Engineer: The binder covers a mostly helical face of an HPr domain-containing protein from Spirochaetota, where exposed hydrophobic side chains lie among charged ones.

The target sequence is MVKGTARVTNTKGIHARPSAEIALFAKSVKSTIVLNYDGKTSNPINVLQTIVLEMFEGSEIEIVVTGEDEVEVLEKMKMLISKKYDFA

The starting design, a 94-residue minibinder, is SNIFELVEMAKNMGDDKKLQLDFMVEFSKYLVKKYAGDEEFARMFDEVAKIESFREKGRRLMEVMKEVVRKHPEERRLVHFLDKLMGVLGELMN

A model of the two together, with the target as the first chain:
């Protein structure tokens, strides 16, 4: 089990595409992923489970990963959550 | 539904399109109450929840969410999360 944090940096509305990208990745791995934010716990395996966390710009998200590939999965999740997806 | 009930709904819906649509109706109601305090729109989402046809429920949900955004354009977080839901709904109804 590994834990890390990521900060949401997207300043404009996150369209379904960014959340779908996270969900596709989460579905592709064998590790169990848990996102914690604001007393809520969710698995990012689909977009709606991610949206329910109410993440916004500046949100600090805890990521807990358990599995054979947990280190690589954690680093990828951090990148996906912190990535900027929008246009100016 | 309170936020913890919505989290449980989200965990239990899987890939079931009907459950996903029902979740989006309830979450939209939660958002409009939390960020705008708008009980009139909350009642409109309750009316959407009663629609039995999947296609008609999705169509009406989209309409009500758009009206919420028009009425509350300066509620940035509400608009942000409703924009996300409208994107997901568009894909779901496709």

How do they meet?

Analyst: Every structure and outcome here is a computed view of the interface, with nothing measured in a lab. The target's V47, L48, I51 and V52 form a hydrophobic patch, covered by binder residues including F23, M24 and F27 on helix 2 and V88 on helix 5. Beside it, the target's E54 takes hydrogen bonds from the binder's Y30 and Y35 and forms a salt bridge with its K34. Binder helix 1 lies along the target's K40, Q49 and V52.

Engineer: I'll name substitutions in the binder, and the residues they touch belong to the target. What about F4->Y, E74->K and K84->A? F4 grazes G39, E74 is in a loop with no lasting contact, and K84 on helix 5 lies against I51.

Analyst: This variant outperforms the start in silico and becomes the baseline. A84 sits against H15 and A16, the binder's H80 gains contact with K12, and Y4 brushes D38, G39 and K40. A small side chain at 84 may let helix 5 settle closer, though no substitution is tested alone.

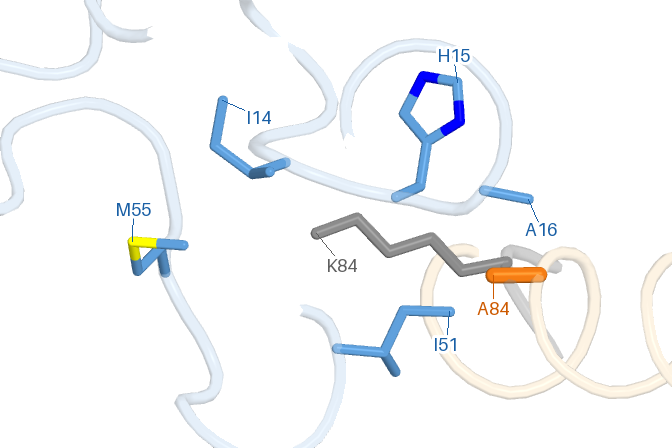
K84->A near the target's H15, A16 and I51, with the old side chain gray, the new one orange and target residues blue. Here and below, any dashes link polar atoms that lie close in one sampled model; a bond that most other predictions lack is treated as absent in the text.

Engineer: Consider K11->L, F27->V, R77->Y and L85->M. K11 skims T41, S42 and Q49, F27 covers I51 and V52, R77 rests on F56, and L85 lightly touches L48 and I51.

Analyst: Together they are predicted to be very damaging. No reliable binding arrangement emerges, so there are no new contacts to read. Valine may leave a gap where the F27 ring sat, but any of the four could contribute.

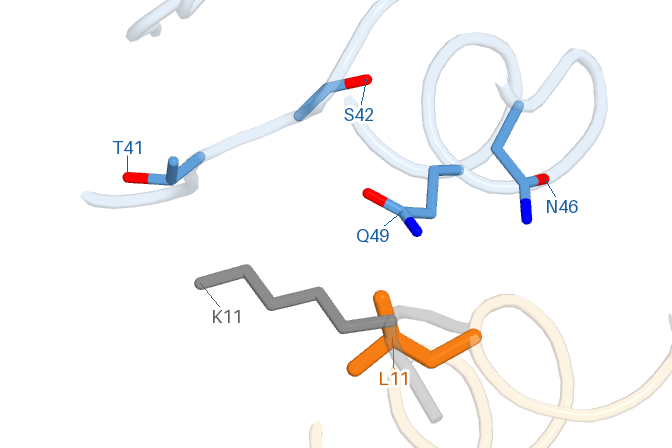
K11->L beside the target's T41, S42, N46 and Q49.

Engineer: And A10->Y with Q20->I? A10 on helix 1 meets Q49, and Q20 on helix 2 meets L48.

Analyst: The pair is expected to reduce affinity sharply, and the binder's placement becomes uncertain. Tyrosine may be too large for the space alanine occupies, although the isoleucine could also be responsible.

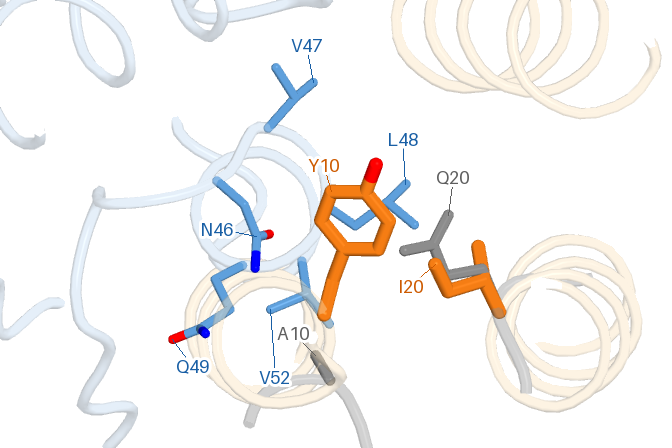
A10->Y and Q20->I, laid onto the earlier design's pose, near the target's L48 and Q49.

Engineer: Suppose Q20->F comes with F81->Y. Q20 borders L48, while F81 on helix 5 leans on E54.

Analyst: That variant underperforms badly in silico. The binder adopts a different pose, with F20 off the target and Y81 touching I51 and V52 and hydrogen bonding to E54. The new hydroxyl may favor a competing arrangement, so an added hydrogen bond need not mean a gain.

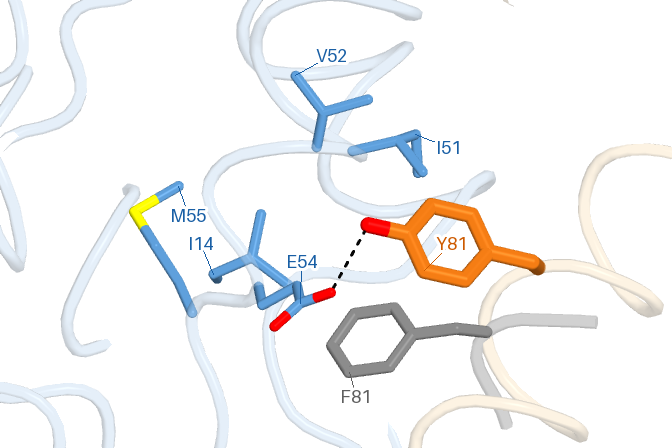
F81->Y with the target's I51, V52, E54 and M55.

Engineer: What happens with K34->R and A84->R? K34 makes the salt bridge to E54, and A84 lies against H15 and A16.

Analyst: Predicted affinity is greatly reduced, and the complex has no dependable geometry. Arginine keeps the charge at 34, so I suspect crowding at 84 more, but the two aren't separated.

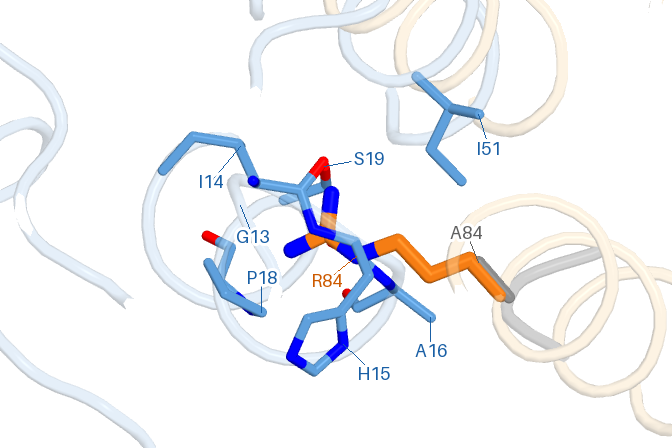
A84->R, laid onto the earlier design's pose, near the target's I14, H15, A16 and I51.

Engineer: Take K11->S, F27->I, L31->Y and H80->Q. K11 brushes T41, S42 and Q49, F27 spans I51 and V52, L31 just reaches E54, and H80 touches K12.

Analyst: In silico, this set underperforms the baseline by a wide margin. S11 only grazes Q49, Q80 keeps K12, and I27 retains just a faint touch on V52. Y31 now lies against E54, while the binder's Y30 loses its hold there, hydrogen bond included. Thinner hydrophobic cover and displacement of Y30 are both plausible causes.

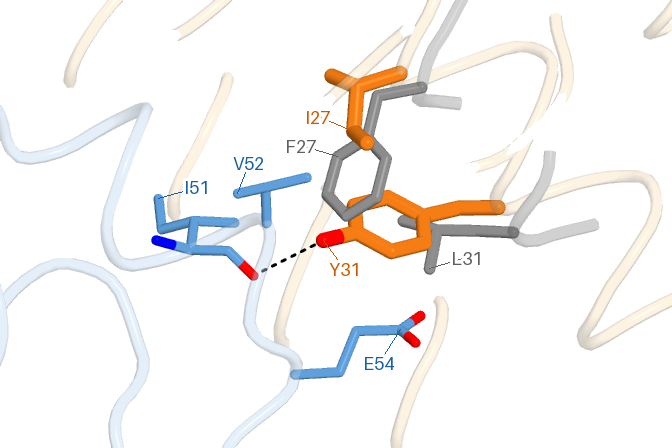
F27->I and L31->Y facing the target's I51, V52 and E54.

Engineer: How about I3->W, F23->W, F81->I and V88->R? I3 rests on K40, F23 on L48 and V52, F81 on E54, and V88 on L48.

Analyst: The combination is predicted to be severely damaging. Yet W3 reaches D38, K40, V52 and L53, and hydrogen bonds to E54 and the V52 backbone. W23 and R88 keep the old partners, and I81 adds F56. However, the binder's F27 leaves I51, and Y30 no longer lies against E54. Gains at the rim may not offset looser central packing and a charge beside L48.

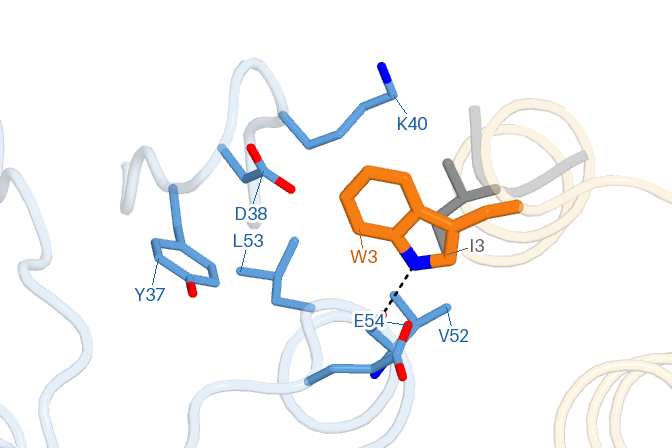
I3->W among the target's D38, K40, V52, L53 and E54.

Engineer: What of A10->E and F27->L, where A10 adjoins Q49 and F27 covers I51 and V52?

Analyst: They are expected to reduce affinity heavily, and the binder can't be placed with confidence. Glutamate brings bulk and charge to a probably tight spot, and leucine lacks the ring's broad face. Either could matter.

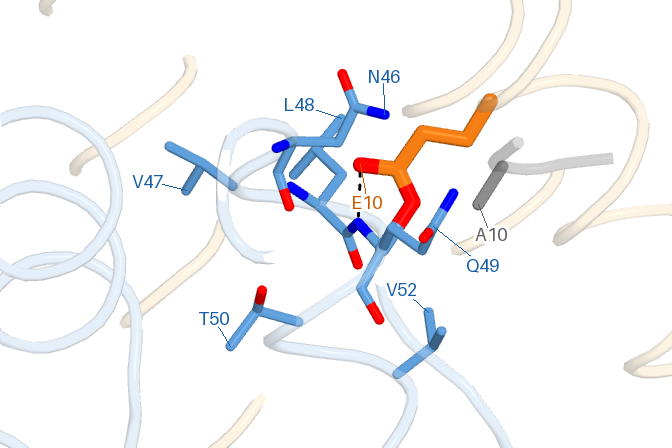
A10->E near the target's N46, L48, Q49 and V52.

Engineer: Now M13->A, K33->L, M65->Q and R76->K. M13 on helix 1 touches L48, and the others make no persistent contact with the target.

Analyst: These are predicted to be advantageous, and all four pass into the baseline. None of the new side chains engages the target, but the binder's G14 backbone gains a hydrogen bond to N46. Removing methionine may let that loop approach, though the other substitutions could act through the binder's own fold.

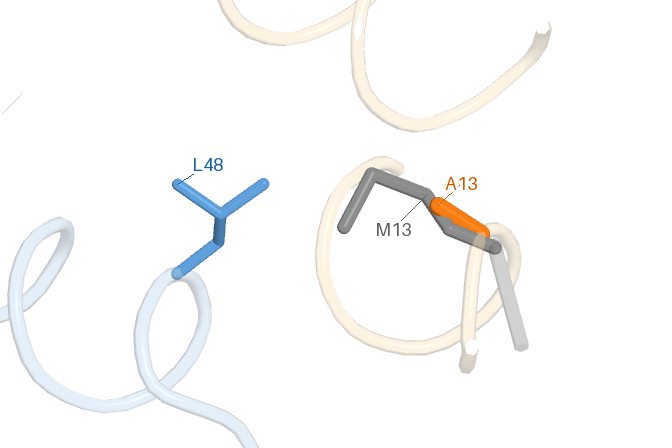
M13->A beside the target's L48.

Engineer: Where do L19->A, Y30->F, M44->E and F81->H lead? L19 and M44 are off the interface, Y30 lies on E54 and hydrogen bonds to it, and F81 meets E54 and F56.

Analyst: This variant underperforms in silico. A19 and E44 stay clear of the target, and H81 keeps both partners, but F30 only skims E54. Phenylalanine has no hydroxyl to offer the carboxylate, which is the likeliest cost.

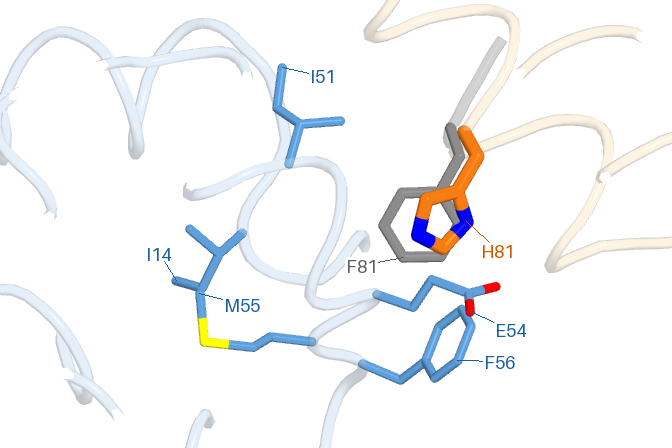
F81->H next to the target's E54, M55 and F56.

Engineer: And Y30->R with L85->F? Y30 hydrogen bonds to E54, and L85 sits at the fringe of L48 and I51.

Analyst: A large reduction in affinity is expected. R30 forms a salt bridge with E54, and F85 presses on I51. Other contacts shift too: the binder loses the hydrogen bonds from Y35 to E54 and from G14 to N46, and its V7 leaves K40. The bulkier residues may reseat it at more cost than the salt bridge repays.

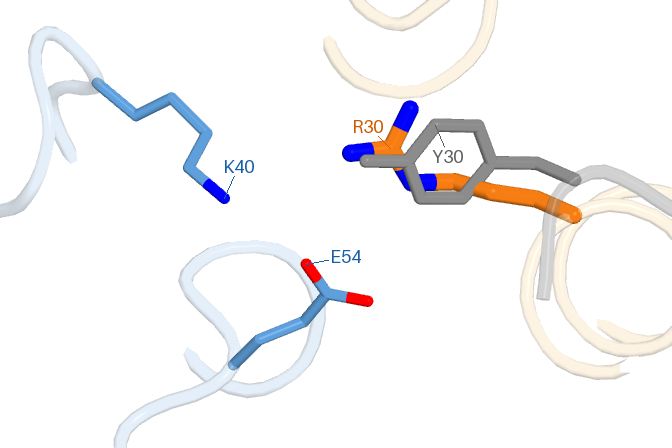
Y30->R with the target's K40 and E54.

Engineer: On helix 5, what do R77->E and V88->L do? R77 lies along F56, and V88 against L48.

Analyst: The predictions find them highly damaging. E77 still touches F56, but L88 moves to A16 and V47. The binder's M24 loses L48, and the G14 hydrogen bond disappears. Leucine's extra length may disturb the fit around L48, and the charge reversal brings an acid to the region near E54.

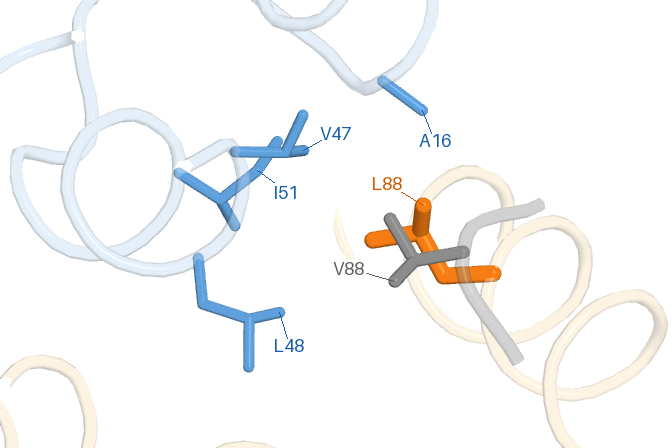
V88->L among the target's A16, V47, L48 and I51.

Engineer: Consider L19->G on helix 2 and G87->A on helix 5. Neither original residue stays in contact with the target.

Analyst: The pair is expected to enhance affinity, and both join the baseline. G19 remains off the target, and A87 just brushes A16. Alanine favors helices more than glycine does and might steady helix 5, but the contacts explain little here.

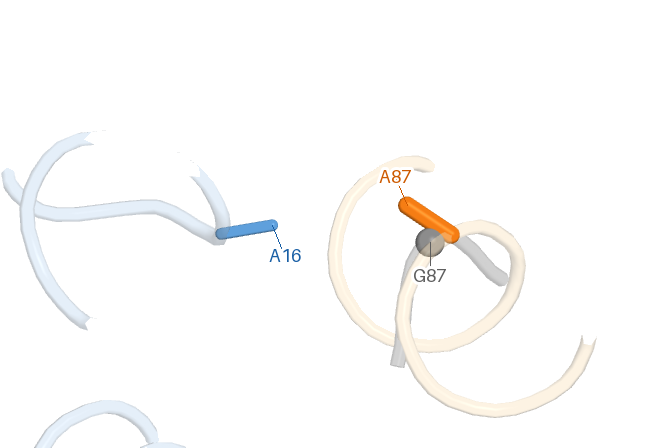
G87->A opposite the target's A16.

Engineer: What about F23->M and Y35->W? F23 covers L48 and V52, and Y35 hydrogen bonds to E54 and touches F56.

Analyst: Compared with the baseline, this variant greatly underperforms in silico. M23 keeps only L48, and W35 leaves the target. The binder's Q20 also loses L48, and F27 loses I51. Giving up both a central ring and a hydroxyl probably loosens the patch and its polar edge together.

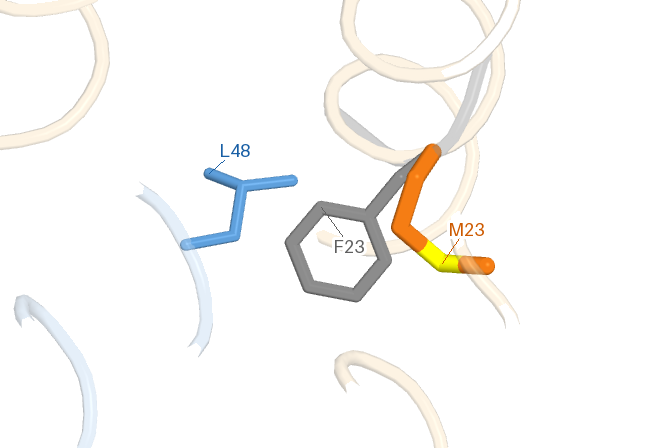
F23->M near the target's L48, with the old binder laid onto the new pose.

Engineer: Suppose we pair F27->Y with A84->K. F27 sits over I51 and V52, and A84 against H15 and A16.

Analyst: That is predicted to be strongly damaging. Y27 trades I51 for a hydrogen bond to E54, while the binder's Y30 and Y35 lose theirs. K84 touches H15 and hydrogen bonds to the I14 backbone. The new hydroxyl may compete for E54, and lysine may hold helix 5 away.

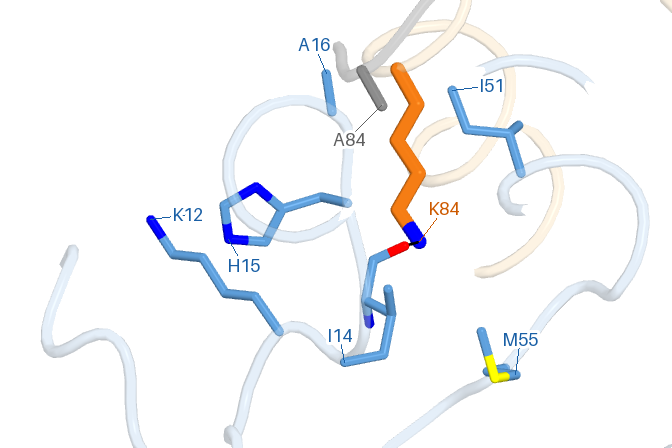
A84->K near the target's I14, H15, A16 and I51.

Engineer: And Y30->Q, A84->K, A87->L and V88->I? Y30 hydrogen bonds to E54, A84 meets H15 and A16, A87 grazes A16, and V88 touches L48.

Analyst: Expected affinity is reduced steeply, with no trustworthy placement for the binder. Three larger side chains may crowd helix 5, and glutamine may not stand in for tyrosine, but their effects can't be told apart.

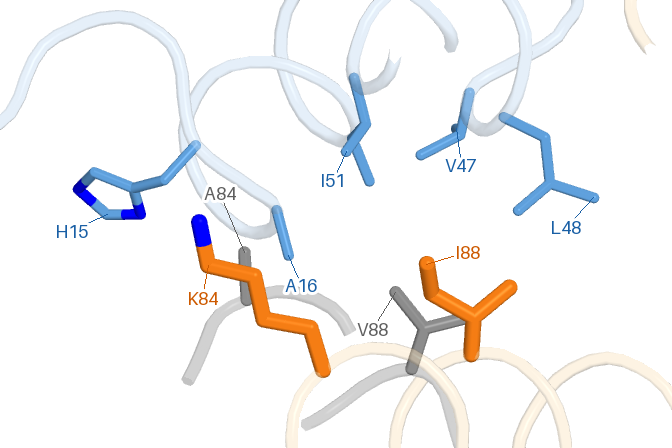
V88->I and A84->K facing the target's H15, A16, V47, L48 and I51.

Engineer: Which design comes out best overall?

Analyst: The one carrying F4->Y, M13->A, L19->G, K33->L, M65->Q, E74->K, R76->K, K84->A and G87->A. It far outperforms the start in silico, with a confidently modelled interface.

Its sequence is SNIYELVEMAKNAGDDKKGQLDFMVEFSKYLVLKYAGDEEFARMFDEVAKIESFREKGRRLMEVQKEVVRKHPKEKRLVHFLDALMAVLGELMN

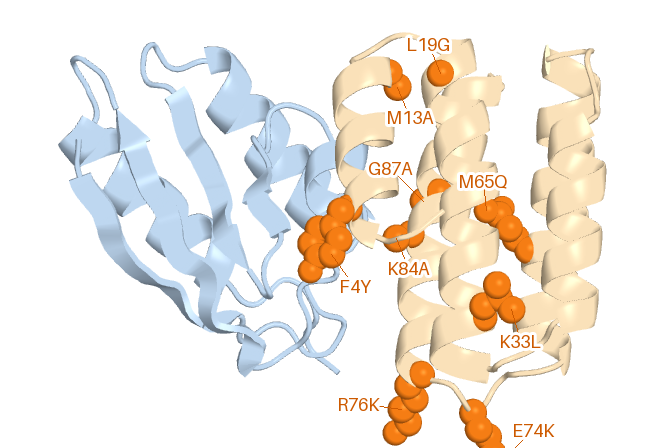
The whole final complex, with the target pale blue, the binder pale orange and side chains that differ from the start as orange spheres.

Engineer: So what does this target want from a binder?

Analyst: The predictions favor close hydrophobic cover for the target's L48, I51 and V52, supplied by the binder's F23, F27, M24 and a compact V88. Every variant replacing F27 fares much worse. For the target's E54, they favor tyrosine hydroxyls at binder positions 30 and 35, with K34 providing charge and F81 alongside.

Small side chains appear to suit the close approaches: the binder's A10 against Q49, A84 against H15 and A16, and A13 beside the loop that hydrogen bonds to N46. The predictions disfavor bulk at 10, 84 and 88, replacing Q20 with a hydrophobic residue, and new hydrogen bond donors that disturb the arrangement around E54. Because the substitutions all come in groups, each of these preferences is an inference.